The starting design is a 92-residue helical minibinder that rests its first and third helices against HolC from Gammaproteobacteria, on a site made mostly of loops.

Target sequence: MTQSDFYLLKEQTIEDQWLFACRLVDQLVTKEGRQVLVQLDDRQQAAAFDDLLWTYRADSFVPHALLDAQDAPIDCQVSIGWLDDPGHQHDVLINLSQVLPNFFSRFQRLCEVVVQHDQVLEYTRNHFRFLKDRGYPLQHRDMPLQHLDKRAR

Starting binder: GKEEFVEILKEQAPDTAARMRKIGADAGYPEKEVEKVIKEMEEVAKTLIEELEKGVAAGNLTAKELLAFKKAIKKAMTKYLIELQRFVAAAQ

The predicted pose of the binder on its target:
Amino acid sequence: MTQSDFYLLKEQTIEDQWLFACRLVDQLVTKEGRQVLVQLDDRQQAAAFDDLLWTYRADSFVPHALLDAQDAPIDCQVSIGWLDDPGHQHDVLINLSQVLPNFFSRFQRLCEVVVQHDQVLEYTRNHFRFLKDRGYPLQHRDMPLQHLDKRAR
Amino acid sequence: GKEEFVEILKEQAPDTAARMRKIGADAGYPEKEVEKVIKEMEEVAKTLIEELEKGVAAGNLTAKELLAFKKAIKKAMTKYLIELQRFVAAAQ
């Protein structure tokens, strides 16, 4: 049954939400060896997150591909998508979409990143309520101030 | 500044090569074949870094161009890492 983790940040902006998500992807890959899908609202947002993950730190290197890229490998460890199709991914879902994807239950773990931003608070609260009402395991992770690294960005 | 950024990118190619060696070793894939893919990756990375260094020395790189070089170099290294994974998977 999908394990749901809600990371509760003190930061207030969508930029901070996405920077934390980049750091989370990096840690999941490098420290836990996980396969990751990052889900965005649409293709434009997915492309913007793709660019951010390449460049969010000068010294970062997180190999990844958009799910719909022409040369995307079938089994790329980190994927970025916006469709109702998770492709080959079934391990960790980091949801940055306002909609909780229908395929979330195919994943071992669902992660949501909550910043103190009215729109994010609203949709993550809705997702939390949906998951709670259906008996999914839920965990709040109260995060200290992250001091997100913006060098070379 | 820009010179420090170039030095950071130069370190990423050796780090990627180490990761590729681990992938091959863990799968029992021939070390000689792993080194062939690494050599190709290093040549592409070297070419892109040399073009970046020329742009820095000429003093005419915009912030957008600098980010494009960073992204291109990282994408090139990712391509070879994934290609090695495909070779290893095909050999299983």

All structures here, and all judgments of whether binding improves or suffers, are computed rather than measured.

From binder helix 1, F5, I8, Q12, T16 and R19 line the target loop between A58 and P63. From helix 3, K71 forms a salt bridge with target D51, K74 hydrogen-bonds to the target backbone, and K75, M77, T78, L81 and I82 together cover target W54, F61, P63 and P73. Each candidate makes substitutions in the incumbent, the best binder so far, and is compared with it.

The first candidate is R19K, at a helix 1 arginine that lies against target P63. The predicted binding outcome is a large loss, and no reliable bound arrangement emerges. Since lysine keeps the charge, arginine's reach or its broad guanidinium group probably matters.

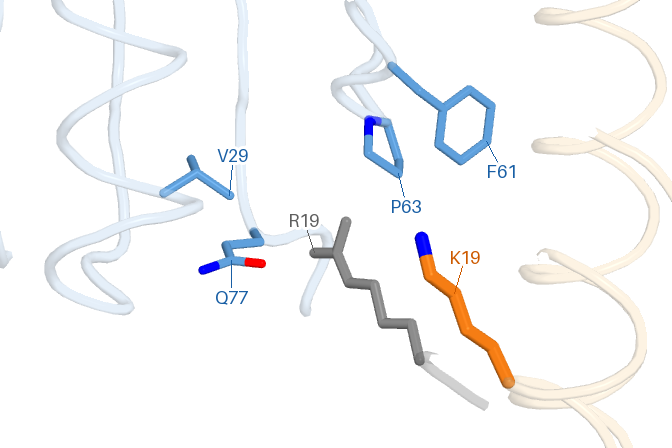
R19K near target V29, F61, P63 and Q77, with the old side chain gray, the new one orange and target residues blue. In every panel, a dashed line is a polar contact in that particular model; the text goes by what most predictions agree on, which may be fewer bonds.

Next, helix 3 is altered by A63E/K75E/I82F. Binder A63 has no stable partner, K75 touches target W54, and I82 touches target P73. The modelled grip tightens greatly, and this becomes the incumbent. F82 spreads across target P63, H64, A72, P73 and C76, while binder Q85 also reaches P73. E75 hydrogen-bonds to target W54 but sits near the target's acidic D50, and E63 remains free. The ring plausibly fills space between loops, although this candidate cannot separate the three contributions.

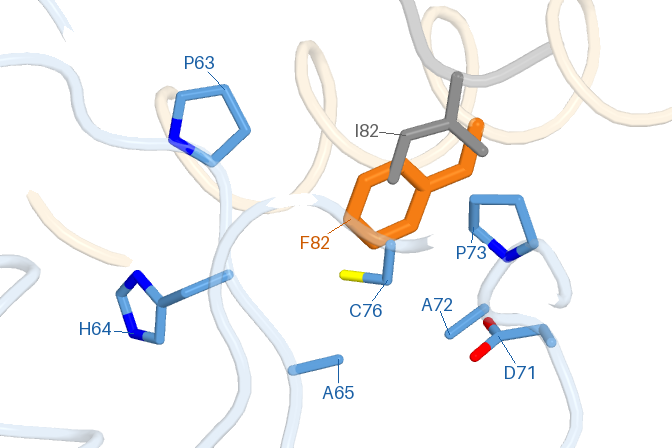
I82F among target P63, H64, A72, P73 and C76.

K74F replaces the lysine that lies against target W54 and F61 and hydrogen-bonds to the backbone of W54, R57 and S60. Built into the incumbent, it loosens predicted binding. The ring still packs there but cannot donate hydrogen bonds. Binder K70 takes over the bonds to target W54 and R57, apparently an inadequate replacement, and binder E75 loses its bond to W54.

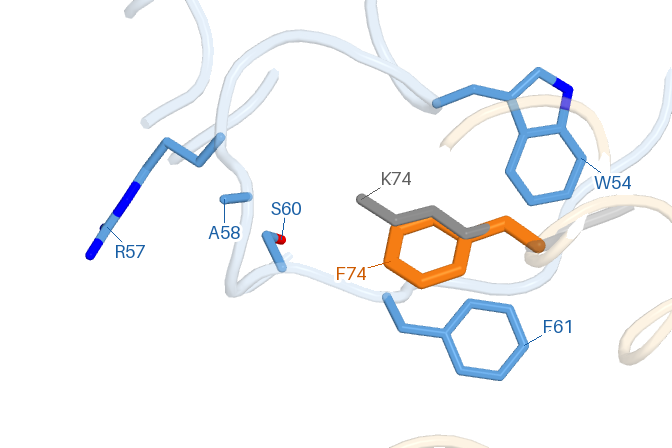
K74F beside target W54, R57, S60 and F61.

E75F/F82Y/Q85M changes the residues touching, respectively, target W54, the patch between P63 and C76, and P73. For this variant, predicted affinity falls steeply. The binder cannot be placed with confidence, so no contacts explain the result. Crowding from the added ring or hydroxyl is one possibility.

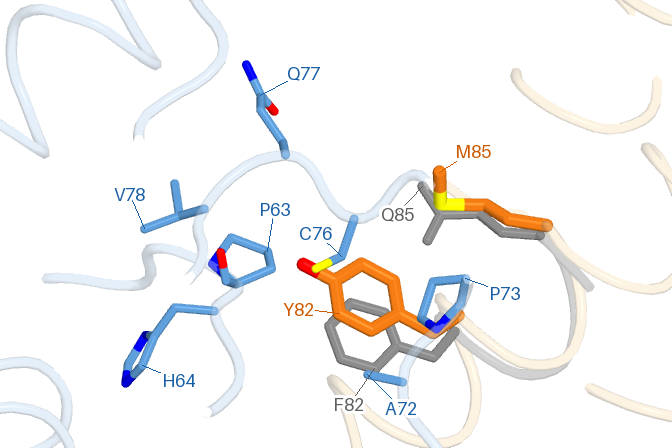
F82Y and Q85M near target P63, H64, P73 and C76.

F82L alone removes the ring spanning that same target patch. The computed outcome against the incumbent is a loss. Leucine reaches only target P73 and C76, and binder Q85 slips off P73. Hydrophobicity alone seems insufficient here: the patch appears to suit a broad, flat side chain.

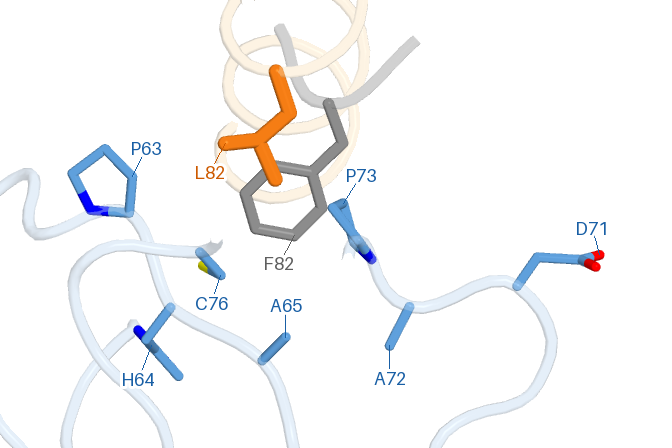
F82L among target P63, H64, A72, P73 and C76.

Q12T/M77R/F82V alters a glutamine now bonded to the backbone of target A58, a methionine on target F61, and the ring beside target P73. The predicted grip is greatly loosened, with no dependable binding geometry. Shortening two contact residues and putting a charge on a nonpolar surface could each contribute.

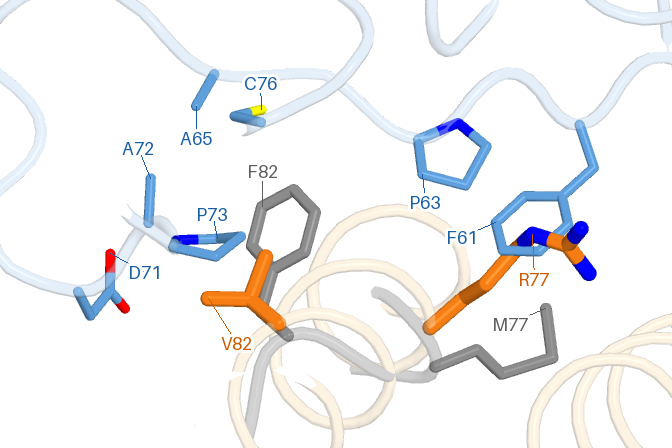
F82V and M77R, laid onto the earlier design's pose, near target F61, P63, P73 and C76.

K74W puts an indole in place of the lysine bonded to the backbone of target W54, R57 and S60. In the incumbent, this substitution weakens modelled binding. Tryptophan lies against target W54 and F61 but keeps only the S60 bond. Binder K70 bonds to target R57 and binder L67 meets target A152, while E75 again loses its hydrogen bond. An indole NH probably cannot replace an ammonium group that serves several carbonyls at once.

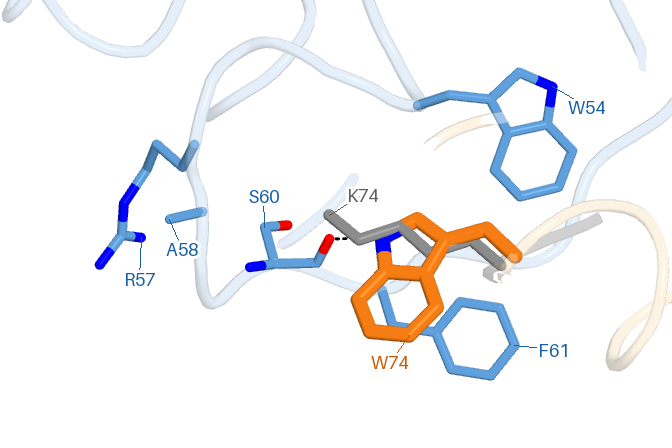
K74W beside target W54, R57, S60 and F61.

E75K restores the original lysine where glutamate bonds to target W54 and lies near target D50. Predicted affinity rises, and the substitution is carried forward. K75 rests on W54 without that bond, and binder Q12 gains contact with target F61. Relief of charge repulsion likely outweighs the lost bond, suggesting that the earlier triple substitution succeeded despite K75E.

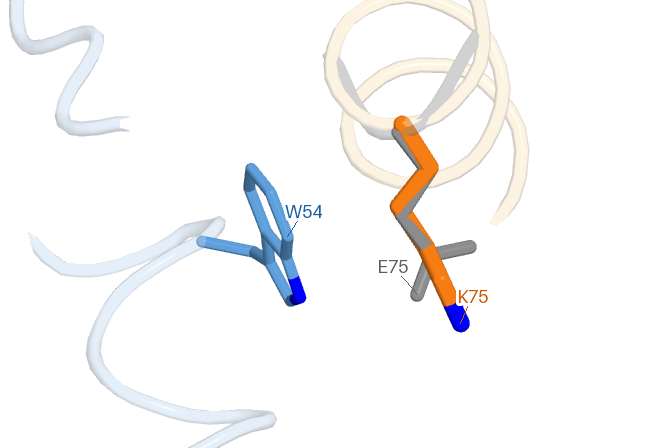
E75K beside target W54.

K74L/K75E/T78L changes three residues around target W54, with K74 also bonding to the loop backbone and T78 touching target P63. The predicted outcome is a heavy loss, and no credible complex forms. Removing backbone bonds and restoring an acid both echo earlier losses, while the effect of T78L remains unknown.

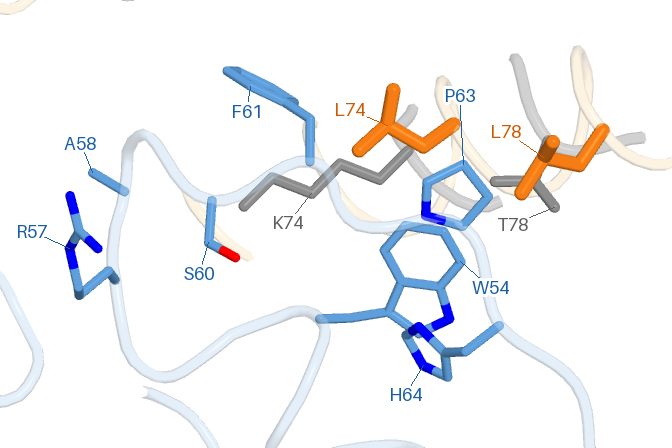
K74L and T78L near target W54, S60, F61 and P63.

M77G strips the binder of a side chain lying on target F61. Its computed grip slackens drastically, leaving its placement uncertain. Glycine both removes nonpolar packing and tends to destabilize helices, and either could be responsible.

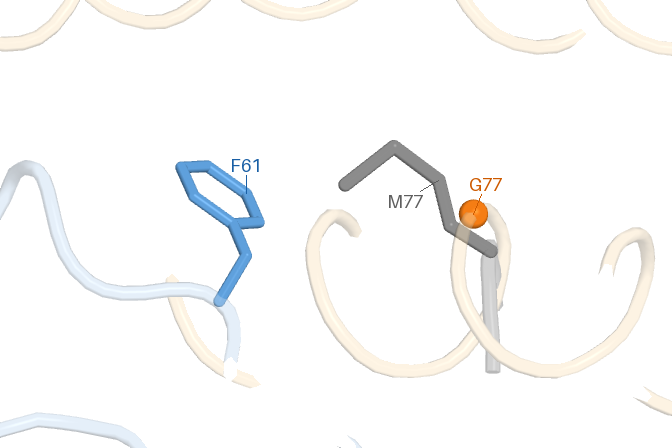
M77G beside target F61.

K75W/R86N replaces the lysine on target W54 and an arginine that now touches target D71 and P73, bonding to the D71 backbone. Introduced together, they loosen predicted binding. W75 still meets W54, and N86 keeps the backbone bond and P73 contact but no longer packs against D71. Binder F82 also loses target P63. Poorer packing or reduced positive charge near target acids may explain this, though neither substitution is isolated.

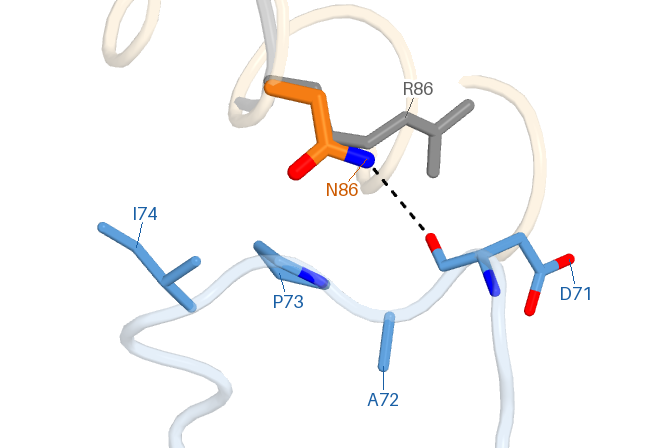
R86N near target D71, A72, P73 and I74.

E11Q/F87K changes one residue in helix 1 and one in helix 3, neither in steady contact with the target. Expected affinity rises, making this the incumbent. The new residues also stay clear, and binder K74 loses its bond to target R57, so the contacts do not explain the gain.

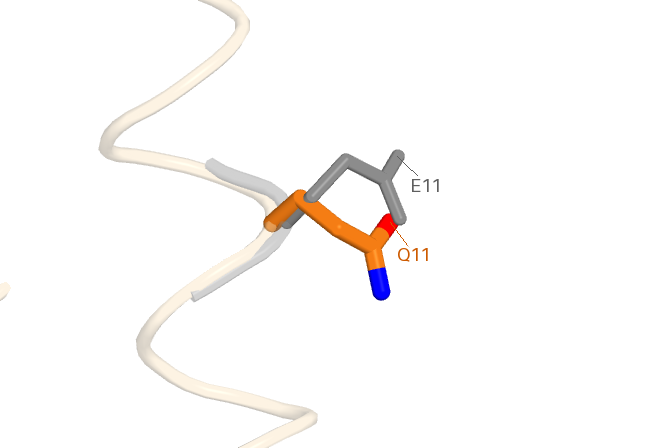
E11Q, with no target residue close enough to be drawn.

R86E reverses the charge of the residue lying on target P73 and bonded to the D71 backbone. Relative to the incumbent, the modelled outcome is a loss. Only the P73 contact survives. Glutamate cannot donate a hydrogen bond to a carbonyl and is probably repelled by the target aspartate.

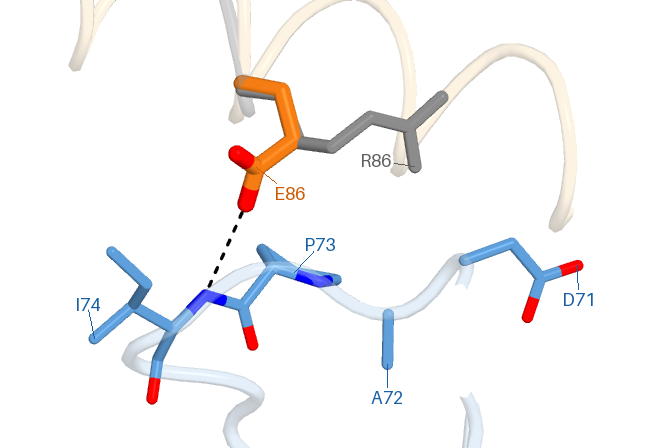
R86E near target D71, A72, P73 and I74.

K74F/K75L alters two lysines on target W54, including the one bonded to the loop backbone. The binder's predicted hold is much weaker. Both replacements still touch W54, and binder K70 again picks up backbone bonds, but binder Q12 loses target S60 and F61. As with K74F alone, nonpolar contact seems a poor exchange for lysine's hydrogen bonds.

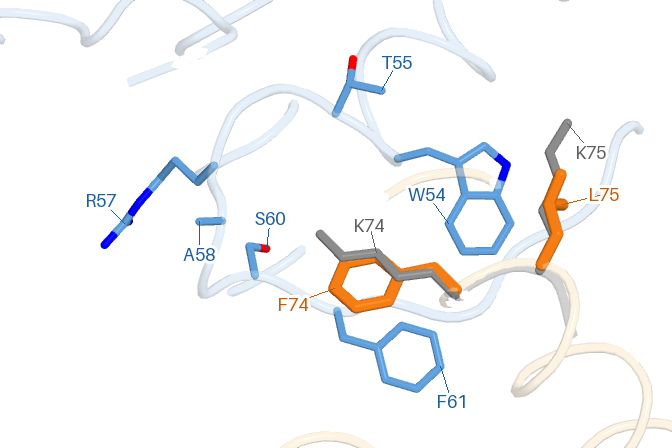
K74F and K75L near target W54, R57, S60 and F61.

F82T/Q85I replaces two neighbours of target P73, with the ring also covering H64, A65, A72 and C76. Placed in the incumbent, the pair sharply weakens computed binding. T82 only grazes target I74 and C76, and I85 finds no lasting partner. Binder R86 loses its backbone bond, and Q12 leaves target F61. The loss of the ring is a likely contributor, given the result for F82L.

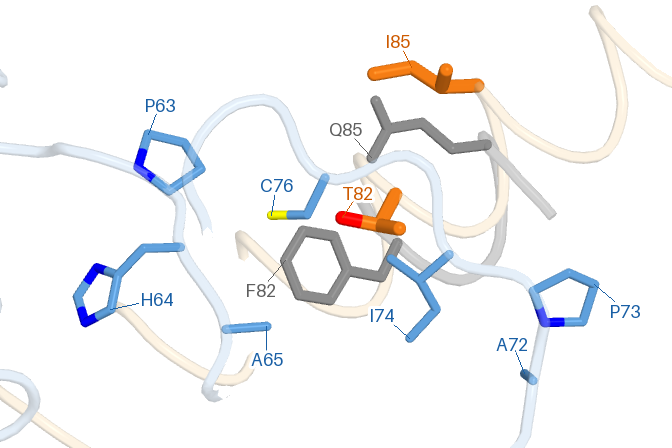
F82T and Q85I near target H64, P73, I74 and C76.

K70I changes a helix 3 lysine that merely brushes target T55 and R153. Predicted affinity rises, and the substitution is kept. I70 itself only skims target W54 and A58, but binder L67 now meets target A152, K74 regains its bond to target R57, and Q12 shifts its backbone bond from target S60 to A58. The benefit may be indirect, through better seating of the surrounding residues.

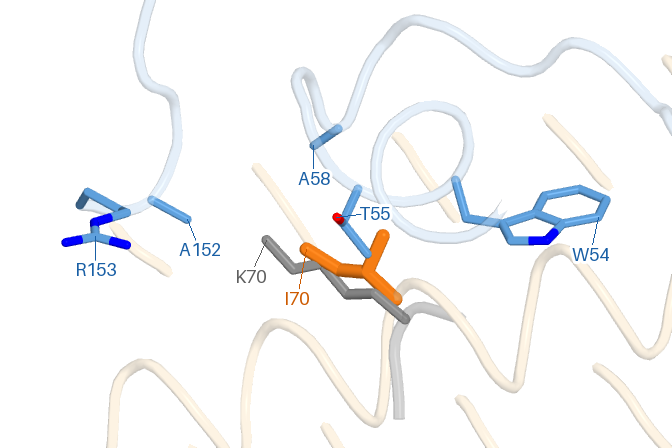
K70I near target W54, T55, A58, A152 and R153.

R19I/E63W replaces two residues that by now make hydrogen bonds, R19 to target Q77 and E63 to the backbone of target R153. The predicted outcome is a loss. I19 has no stable contact, W63 leans on target A152, and binder Q12 loses its bond to target A58. The new packing apparently fails to repay the lost polar contacts, though the cost cannot be assigned to either substitution.

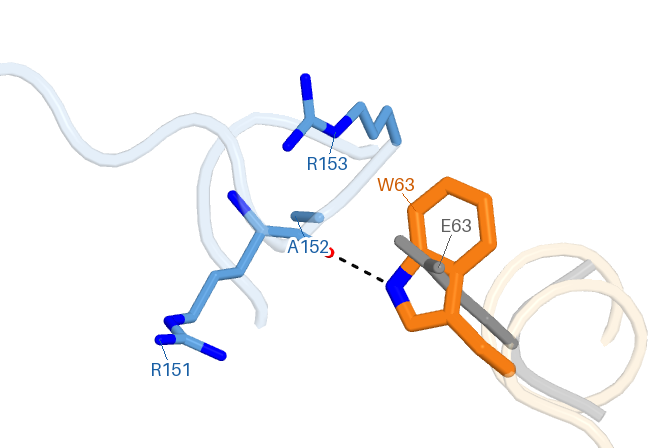
E63W near target R151, A152 and R153.

K74I alters the lysine now bonded to the backbone of target W54, R57, A58 and S60. The modelled grip is greatly loosened, and no convincing bound position remains. Isoleucine cannot supply those bonds, and its short, branched shape may also pack less well than the aromatic replacements do.

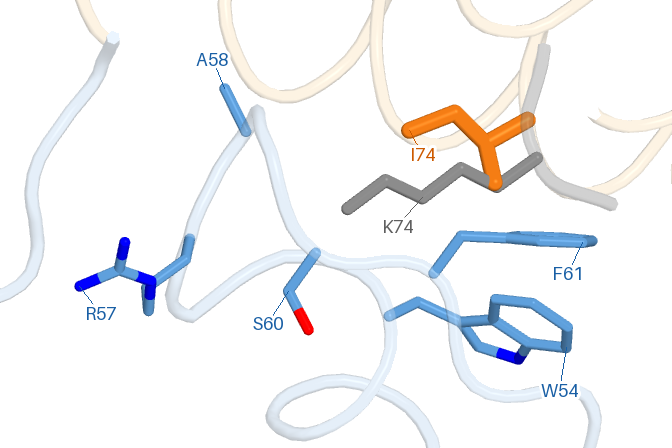
K74I beside target W54, R57, A58, S60 and F61.

The best design overall is therefore the K70I candidate, which carries E11Q/A63E/K70I/I82F/F87K relative to the start. It is predicted to bind far better than the starting design, with a confidently modelled interface.

Final binder: GKEEFVEILKQQAPDTAARMRKIGADAGYPEKEVEKVIKEMEEVAKTLIEELEKGVAAGNLTEKELLAFIKAIKKAMTKYLFELQRKVAAAQ

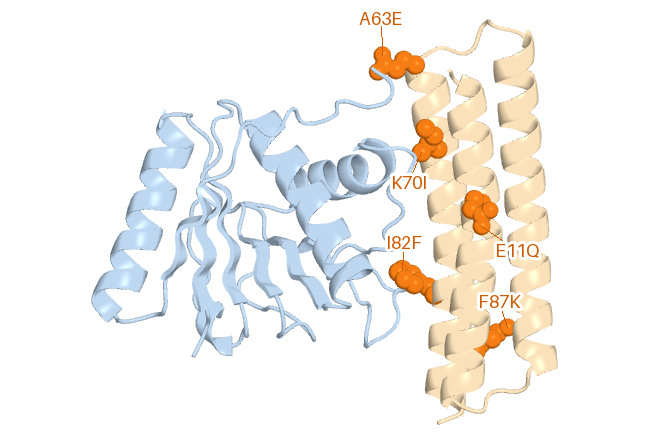
The whole final complex, with the target pale blue, the binder pale orange and side chains that differ from the start as orange spheres.

The predictions favor a binder anchored through helix 3. They call for lysine at position 74 to bond to the target backbone between W54 and S60, methionine at 77 to cover target F61, and phenylalanine at 82 to span the patch around target H64, P73 and C76. Around these, they prefer arginine at 19 near target Q77, arginine at 86 near target D71, lysine at 75 on target W54, and isoleucine over lysine at 70. Binder Q11, E63 and K87 are supported only in combination with other changes. The predictions disfavor acids at 75 or 86, smaller side chains at 82, glycine at 77, lysine at 19, and hydrophobic replacements at 74, even those that preserve the packing.